The target was a TfoX/Sxy family protein from Chloroflexota, possibly a single domain of it. Its binding site combined strand residues, several loops and the end of a helix, and the binder was an 86-residue helical miniprotein. All structures and binding effects described here were inferred by computation, not observed experimentally.

Target sequence: MGKKGARKSSVAAVAAAEMLEALRPVGTISSRSMFGGFGLFDSGTMFAIVDSSGRLFFRVDSNTTERYENAGSKKHKPMPYFEVPVDVLDDDSQLIEWASEAAQVAHAAKTGE

Starting binder sequence: HEEEAAGGAEEEERIAMRKARQAIEDAKFMLEQGMDKEDVKFMIAYLRKILRKLEEVGKSEEARRLIRRLRRAIRKLRRLLRRLMQ

Structure prediction before any mutation:
């Protein structure tokens, strides 16, 4: 029979909730269940994705991709999103910096396209 | 009379329809927020994945209506993509 107990949050939901808390300094951060995981938004613009496995990806452009590639991060094909390196996830200051960069890239992509 | 499989098929269809409704709402939300061409490419691929599953398992009138809605959403996004690529 099924496992009955307190309703468990998915791995993606837990990761998204943790990111909402950690990324508060970035701006007006919200999340929405989307794409089988979660989208993370700054003032209504998506800049990050948490996939079904709880992996966090940040939006990039041609100017910001190199730091992800140098860290060996995987691209979330076909989207311009790269997995956030473990070293960045483990350092609040770096996480906020990289998230702020992703948000700026995402905002610029809407206005520059 | 061996219709545990039929009950499973109805459940599978119900799940596919729920995912389709969610995917349509995701597309509407993203359209309201504004999308660049890369976002549009992603949304088309995602909606097509959802559509393929619903076409496989959907037999009800409601499923057929959702299939038409998904197709319209994809067509709209393809027109938007063409405009963004010009």
């Amino acid at each position: 029979m099924g496992k009955k107990g307190a309703r468990k949050s998915s791995v993606a939901a837990v990761a998204a909730a943790e990111m909402l808390e950690a990324l508060r300094p970035v701006g007006t951060i919200s999340s929405r269940s989307m794409f089988g995981g979660f989208g993370l938004f700054d003032s209504g613009t998506m800049f990050a994705i948490v996939d079904s496995s709880g992996r966090l990806f940040f939006r990039v452009d041609s100017n910001t991709t190199e730091r992800y590639e140098n860290a060996g991060s995987k691209k979330h094909k076909p989207m311009p999103y790269f997995e956030v390196p473990v070293d960045v996830l483990d350092d609040d200051s770096q996480l906020i910096e990289w998230a702020s960069e992703a948000a700026q890239v995402a905002h610029a992509a809407k206005t520059g396209e | 009379h061996e219709e545990e499989a039929a009950g499973g098929a109805e459940e599978e269809e119900r799940i596919a329809m729920r995912k389709a409704r969610q995917a349509i709402e995701d597309a509407k939300f993203m359209l309201e927020q504004g999308m660049d061409k890369e976002d549009v490419k992603f949304m088309i691929a995602y909606l097509r994945k959802i559509l393929r599953k619903l076409e496989e398992v959907g037999k009800s009138e409601e499923a057929r209506r959702l299939i038409r809605r998904l197709r319209r959403a994809i067509r709209k996004l393809r027109r938007l993509l063409r405009r963004l690529m010009q």

The target's strands contributed Arg32, Phe41, Met46, Arg59 and Tyr81, its loops included Met34, Phe35, Met79 and Pro80, and its helix supplied Ala109 and Lys110. The binder faced these with its first two helices and their connecting loop. Each step mutated the parent sequence, the best design so far, and was compared with it. Mutated positions always belong to the binder.

## Step 1: Met43 and Tyr46

The mutations were methionine 43 to tyrosine and tyrosine 46 to glycine, both at second-helix positions that packed against target Phe35. Predicted affinity decreased sharply, and no reliable complex emerged. Added bulk at 43 or the missing ring at 46 may have disrupted the fit around Phe35.

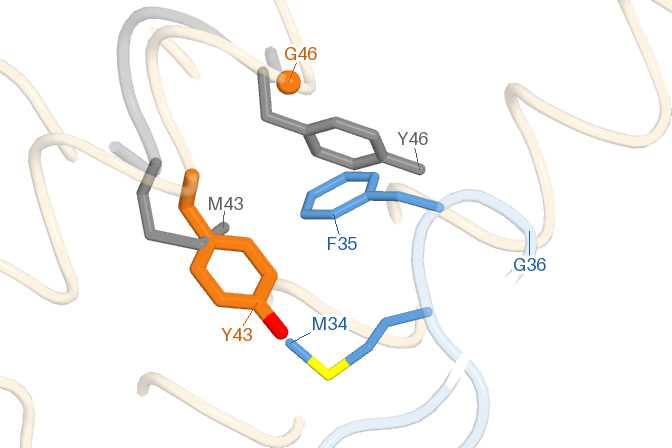
Methionine 43 to tyrosine and tyrosine 46 to glycine near target Met34, Phe35 and Gly36, with old side chains gray, new ones orange and target residues blue. Dashes in these pictures mark polar contacts in a single prediction; the text goes by what most predictions agree on, which may be fewer bonds.

## Step 2: Phe29 and Asp36

Phenylalanine 29 to tyrosine altered a first-helix ring resting on target Arg32 and Phe41. Aspartate 36 to glutamate lengthened a loop residue that formed a salt bridge with target Arg59 and touched Ala109. The variant scored below the parent sequence. Tyr29 kept its partners and added Met34, while Glu36 retained the bridge but left Ala109. That lost packing, or a hydroxyl in greasy surroundings, could have been responsible.

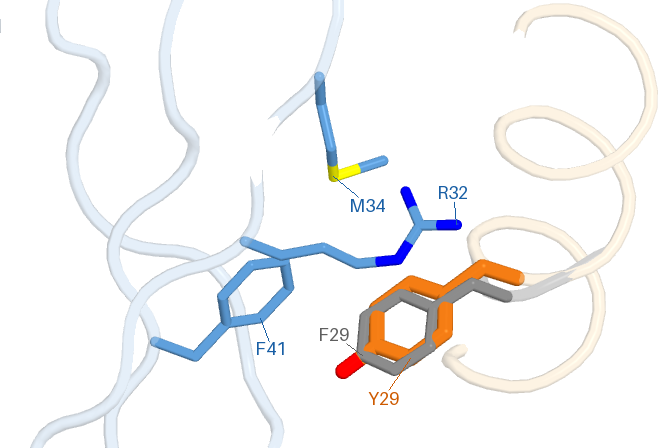
Phenylalanine 29 to tyrosine, with target Arg32, Met34 and Phe41.

## Step 3: Phe29 and Met43

Phenylalanine 29 to leucine removed the ring from target Arg32 and Phe41, and methionine 43 to phenylalanine introduced one beside target Phe35. The modelled interaction got weaker. Leu29 touched only Met34, Phe43 reached Phe35 and Met79, and the binder shifted. New contacts elsewhere apparently did not offset the losses, which included binder Asp26's salt bridge to Arg32 and binder Phe42's packing on Phe35.

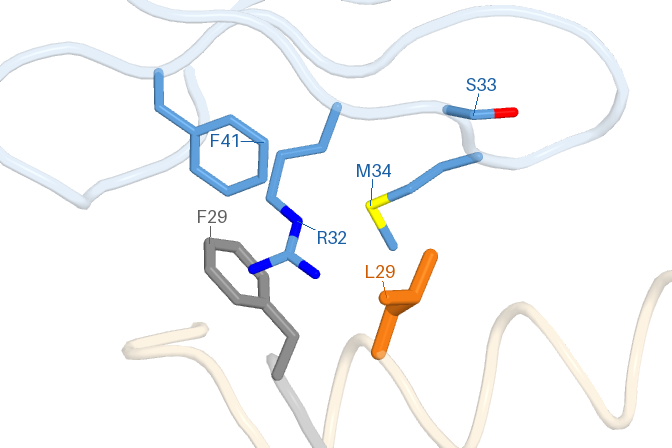
Phenylalanine 29 to leucine, with target Arg32, Ser33, Met34 and Phe41.

## Step 4: Phe29 and Asp36

Phenylalanine 29 to tryptophan enlarged the ring against target Arg32 and Phe41, while aspartate 36 to arginine reversed the charge paired with target Arg59. This design scored far below the parent sequence and could not be placed with confidence. Crowding at 29 and repulsion from Arg59 were both plausible causes.

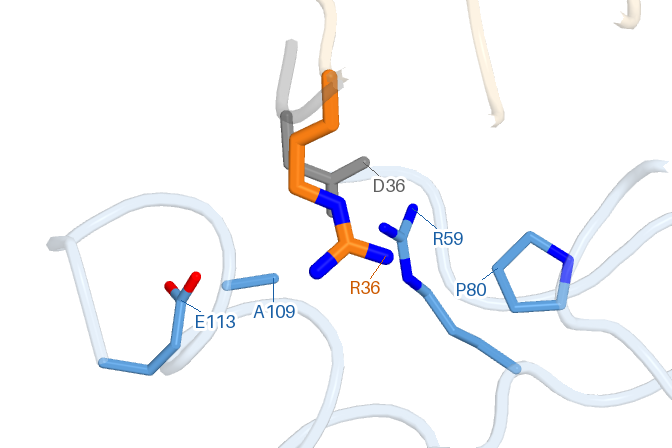
Aspartate 36 to arginine, with target Arg59, Pro80, Ala109 and Glu113.

## Step 5: Gln33 and Asp39

Glutamine 33 to isoleucine changed a first-helix residue that touched target Gly44 and made a backbone hydrogen bond to Lys110. Aspartate 39 to tyrosine replaced a second-helix salt bridge partner of target Arg59. Predicted affinity was essentially unchanged, and the parent sequence was retained. Ile33 kept the backbone bond and packed on Phe41. Tyr39 lay against Met46, Arg59, Met79 and Tyr81, hydrogen bonding to Arg59, Tyr81 and the Met46 backbone, which may have compensated for the lost charge.

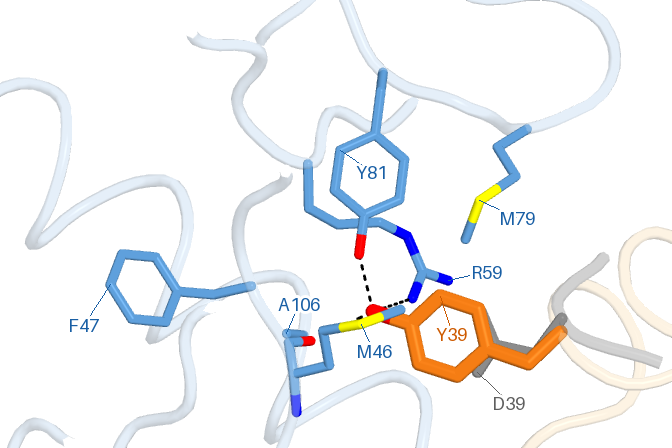
Aspartate 39 to tyrosine, with target Met46, Arg59, Met79 and Tyr81.

## Step 6: Gly34 and Asp36

Two loop mutations were combined: glycine 34 to alanine, where the binder grazed target Lys110, and aspartate 36 to glycine, where it met Arg59 and Ala109. Predicted affinity decreased. Ala34 still only brushed Lys110, and Gly36 made no lasting contact. Losing the packing on Ala109 may have mattered, as may moving a flexible glycine within the loop.

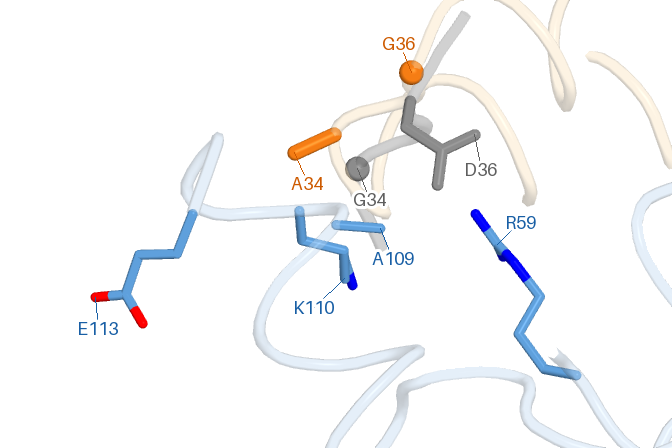
Glycine 34 to alanine and aspartate 36 to glycine, with target Arg59, Ala109 and Lys110.

## Step 7: Lys37 and Phe42

In the second helix, lysine 37 to phenylalanine changed a residue without a stable target partner, and phenylalanine 42 to tyrosine modified a ring against target Phe35 and Met79. The pair scored below the parent sequence. Neither position changed its contacts, but binder Asp39 lost its salt bridge to Arg59, suggesting an indirect cost.

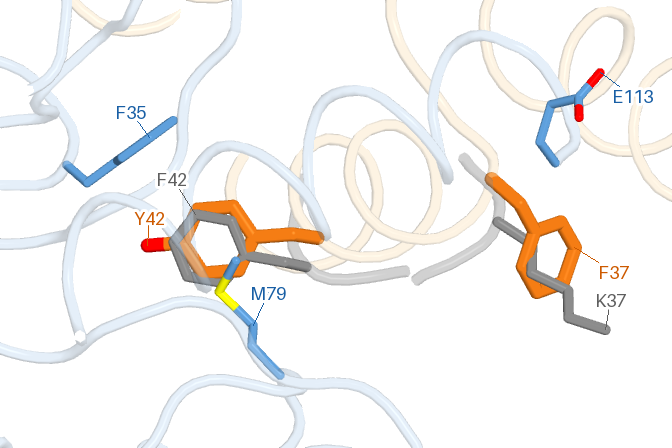
Lysine 37 to phenylalanine and phenylalanine 42 to tyrosine, with target Phe35, Met79 and Glu113.

## Step 8: His1 and Gln22

The mutations were histidine 1 to asparagine, at a terminus with no persistent target contact, and glutamine 22 to asparagine, where the first helix skimmed target Arg32 and Ser33. The modelled interaction got stronger, and this design became the parent sequence. Neither asparagine engaged the target steadily, so their contacts did not explain the gain.

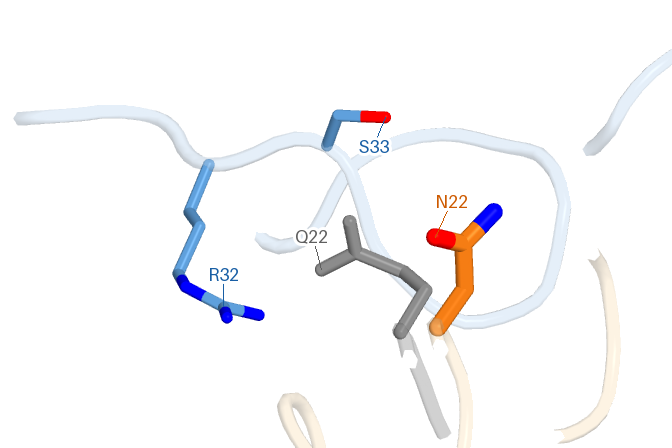
Glutamine 22 to asparagine, with target Arg32 and Ser33.

## Step 9: Phe29 and Asp39

Phenylalanine 29 to tyrosine, at a ring now touching target Arg32, Met34 and Phe41, accompanied aspartate 39 to lysine, at the salt bridge to target Arg59. A large decrease in predicted affinity followed. Tyr29 preserved its packing, whereas Lys39 lost steady contact with the target. A positive charge facing Arg59 was the likelier cause, although the tyrosine may have contributed.

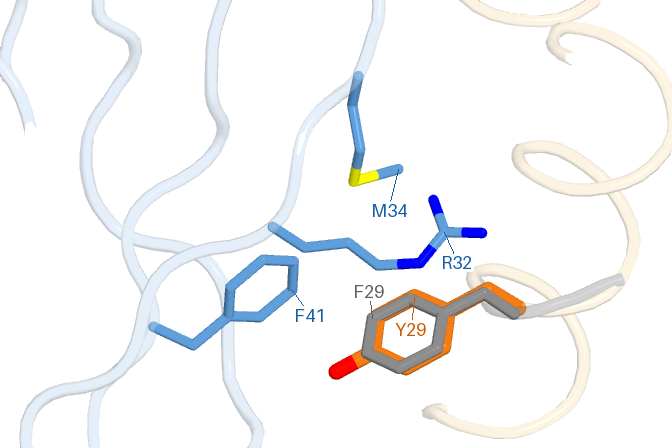
Phenylalanine 29 to tyrosine, with target Arg32, Met34 and Phe41.

## Step 10: Gln33 and Glu38

Glutamine 33 to lysine affected the residue whose backbone bonded to target Lys110, and glutamate 38 to tyrosine a second-helix residue resting on target Pro80. The result scored below the parent sequence. Both contacts survived, although binder Asp36 lost a contact with target Glu113. Making the binder more positive near Lys110 and Arg59 was perhaps unfavorable.

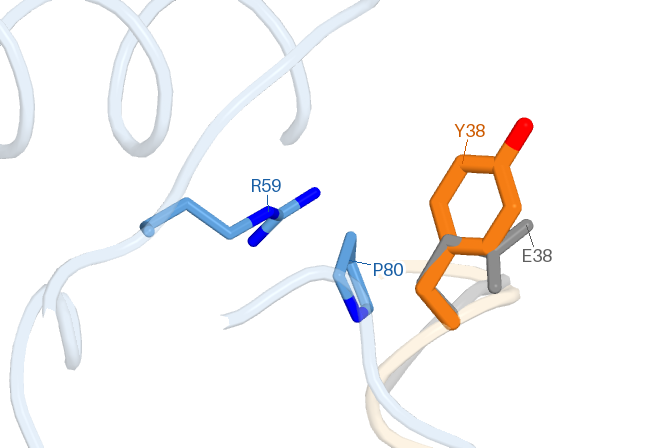
Glutamate 38 to tyrosine, with target Arg59 and Pro80.

## Step 11: Asp26 and Gln33

Aspartate 26 to glutamate extended a first-helix residue that bridged to target Arg32, packed on Met34 and hydrogen bonded to the Phe35 backbone. Glutamine 33 to methionine changed the backbone partner of target Lys110. The modelled interaction weakened. Met33 kept its bond and touched Gly44, while Glu26 held Met34 and Phe35 but lost the salt bridge. The longer acid probably fitted that spacing less well.

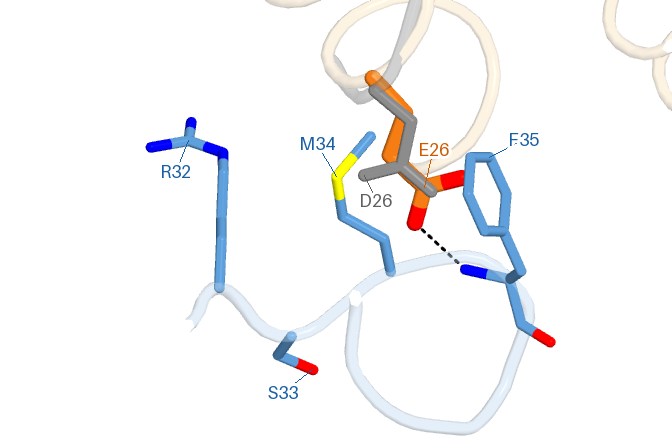
Aspartate 26 to glutamate, with target Arg32, Ser33, Met34 and Phe35.

## Step 12: Phe29 and Tyr46

Phenylalanine 29 to alanine removed the ring against target Arg32, Met34 and Phe41, and tyrosine 46 to phenylalanine removed a hydroxyl beside target Phe35. Predicted affinity decreased steeply. Phe46 still packed on Phe35, but Ala29 reached only Arg32, and binder Glu38 left Pro80. The missing hydrophobic packing at 29 seemed the main cost.

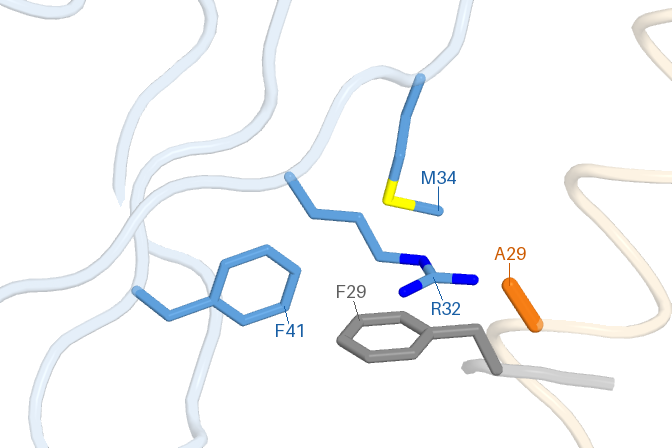
Phenylalanine 29 to alanine, with target Arg32, Met34 and Phe41.

## Step 13: Asp36 and Met43

Aspartate 36 to alanine removed an acid that bridged to target Arg59 and touched Ala109 and the similarly charged Glu113. Methionine 43 to glycine removed a side chain from target Phe35. Predicted affinity increased, and both mutations entered the parent sequence.

Ala36 kept the Ala109 contact, while Gly43 scarcely met Phe35. Binder Met30 moved from Phe41 to Phe35, and binder Glu25 and Gln33 gained hydrogen bonds to Arg32 and Gly44, respectively. Relief of repulsion from Glu113, extra room around Phe35, or both may have helped. Binder Glu38 and Asp39 both paired with Arg59 in this model, perhaps making the loop acid dispensable.

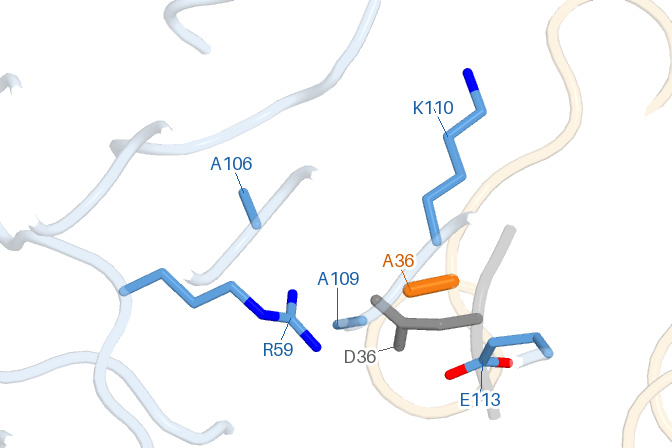
Aspartate 36 to alanine, with target Arg59, Ala109, Lys110 and Glu113.

## Step 14: Glu38 and Glu61

Glutamate 38 to tyrosine replaced a residue engaging target Arg59 and Pro80. Glutamate 61 to alanine changed a third-helix position with no consistent target contact. The variant scored below the parent sequence. Tyr38 stayed on Pro80 but could not form the salt bridge, the most direct explanation.

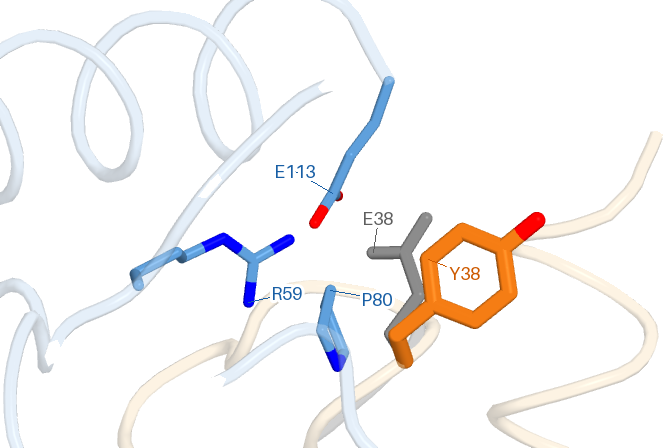
Glutamate 38 to tyrosine, with target Arg59, Pro80 and Glu113.

## Step 15: Asp26 and Asp39

Aspartate 26 to serine changed the partner of target Arg32, Met34 and Phe35, and aspartate 39 to leucine that of target Met46, Arg59, Met79 and Tyr81. The modelled interaction got much weaker. Both salt bridges and the hydrogen bond to Tyr81 vanished, along with contacts from binder residues 33 to 35. The surviving contacts apparently could not replace these polar anchors.

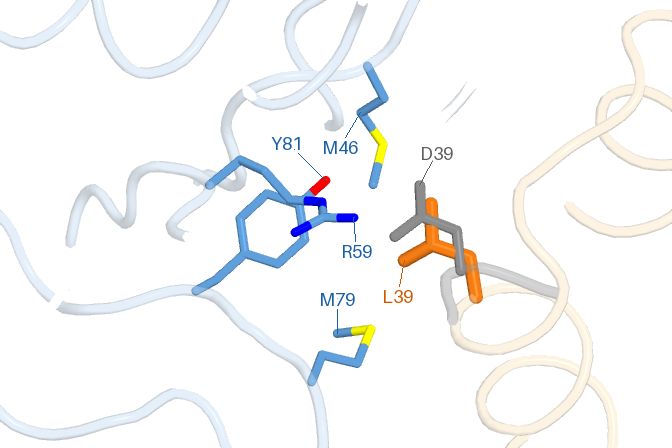
Aspartate 39 to leucine, with target Met46, Arg59, Met79 and Tyr81.

## Step 16: Asp39 and Val40

Aspartate 39 to leucine, at the same contact with target Met46, Arg59, Met79 and Tyr81, was paired with valine 40 to alanine, a neighbor lacking steady target contact. This design scored far below the parent sequence. Leu39 packed on Phe35 and Met46, and binder hydrogen bonds to Gly44 and Lys110 disappeared. With Asp26 intact, the result pointed more firmly to a need for polar bonding at 39.

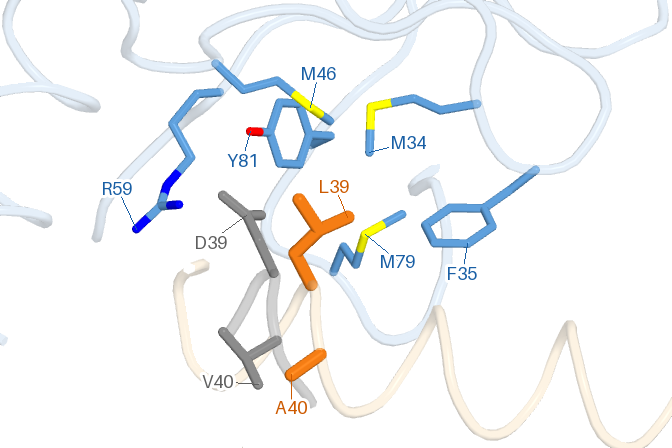
Aspartate 39 to leucine and valine 40 to alanine, with target Phe35, Met46, Arg59, Met79 and Tyr81.

## What the predictions favored

The best design came from step 13 and carried histidine 1 to asparagine, glutamine 22 to asparagine, aspartate 36 to alanine and methionine 43 to glycine. It scored far above the starting sequence, with a confidently modelled interface.

Final binder sequence: NEEEAAGGAEEEERIAMRKARNAIEDAKFMLEQGMAKEDVKFGIAYLRKILRKLEEVGKSEEARRLIRRLRRAIRKLRRLLRRLMQ

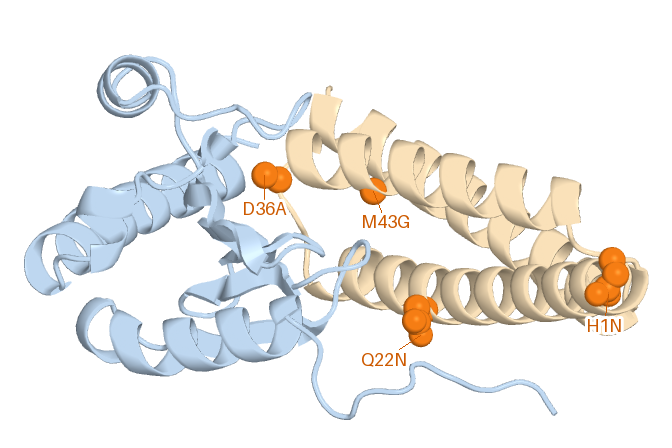
The final complex, with the target pale blue, the binder pale orange and side chains differing from the start as orange spheres.

Because mutations came in pairs, individual preferences remained inferences. The predictions favored acids facing the target's arginines: a short aspartate at binder position 26 for Arg32, and Glu38 and Asp39 for Arg59. Tyrosine, which could still hydrogen bond, appeared tolerable at 39. Hydrophobic packing came from binder Phe29 on target Arg32, Met34 and Phe41, and from binder Met30, Phe42 and Tyr46 around target Phe35. Small residues were favored in combination, with alanine at 36 against target Ala109 and glycine at 43.

The changes to avoid were positive charges near target Arg59, a purely hydrophobic residue at 39, replacement of Phe29, and aromatic bulk at 38 or 43.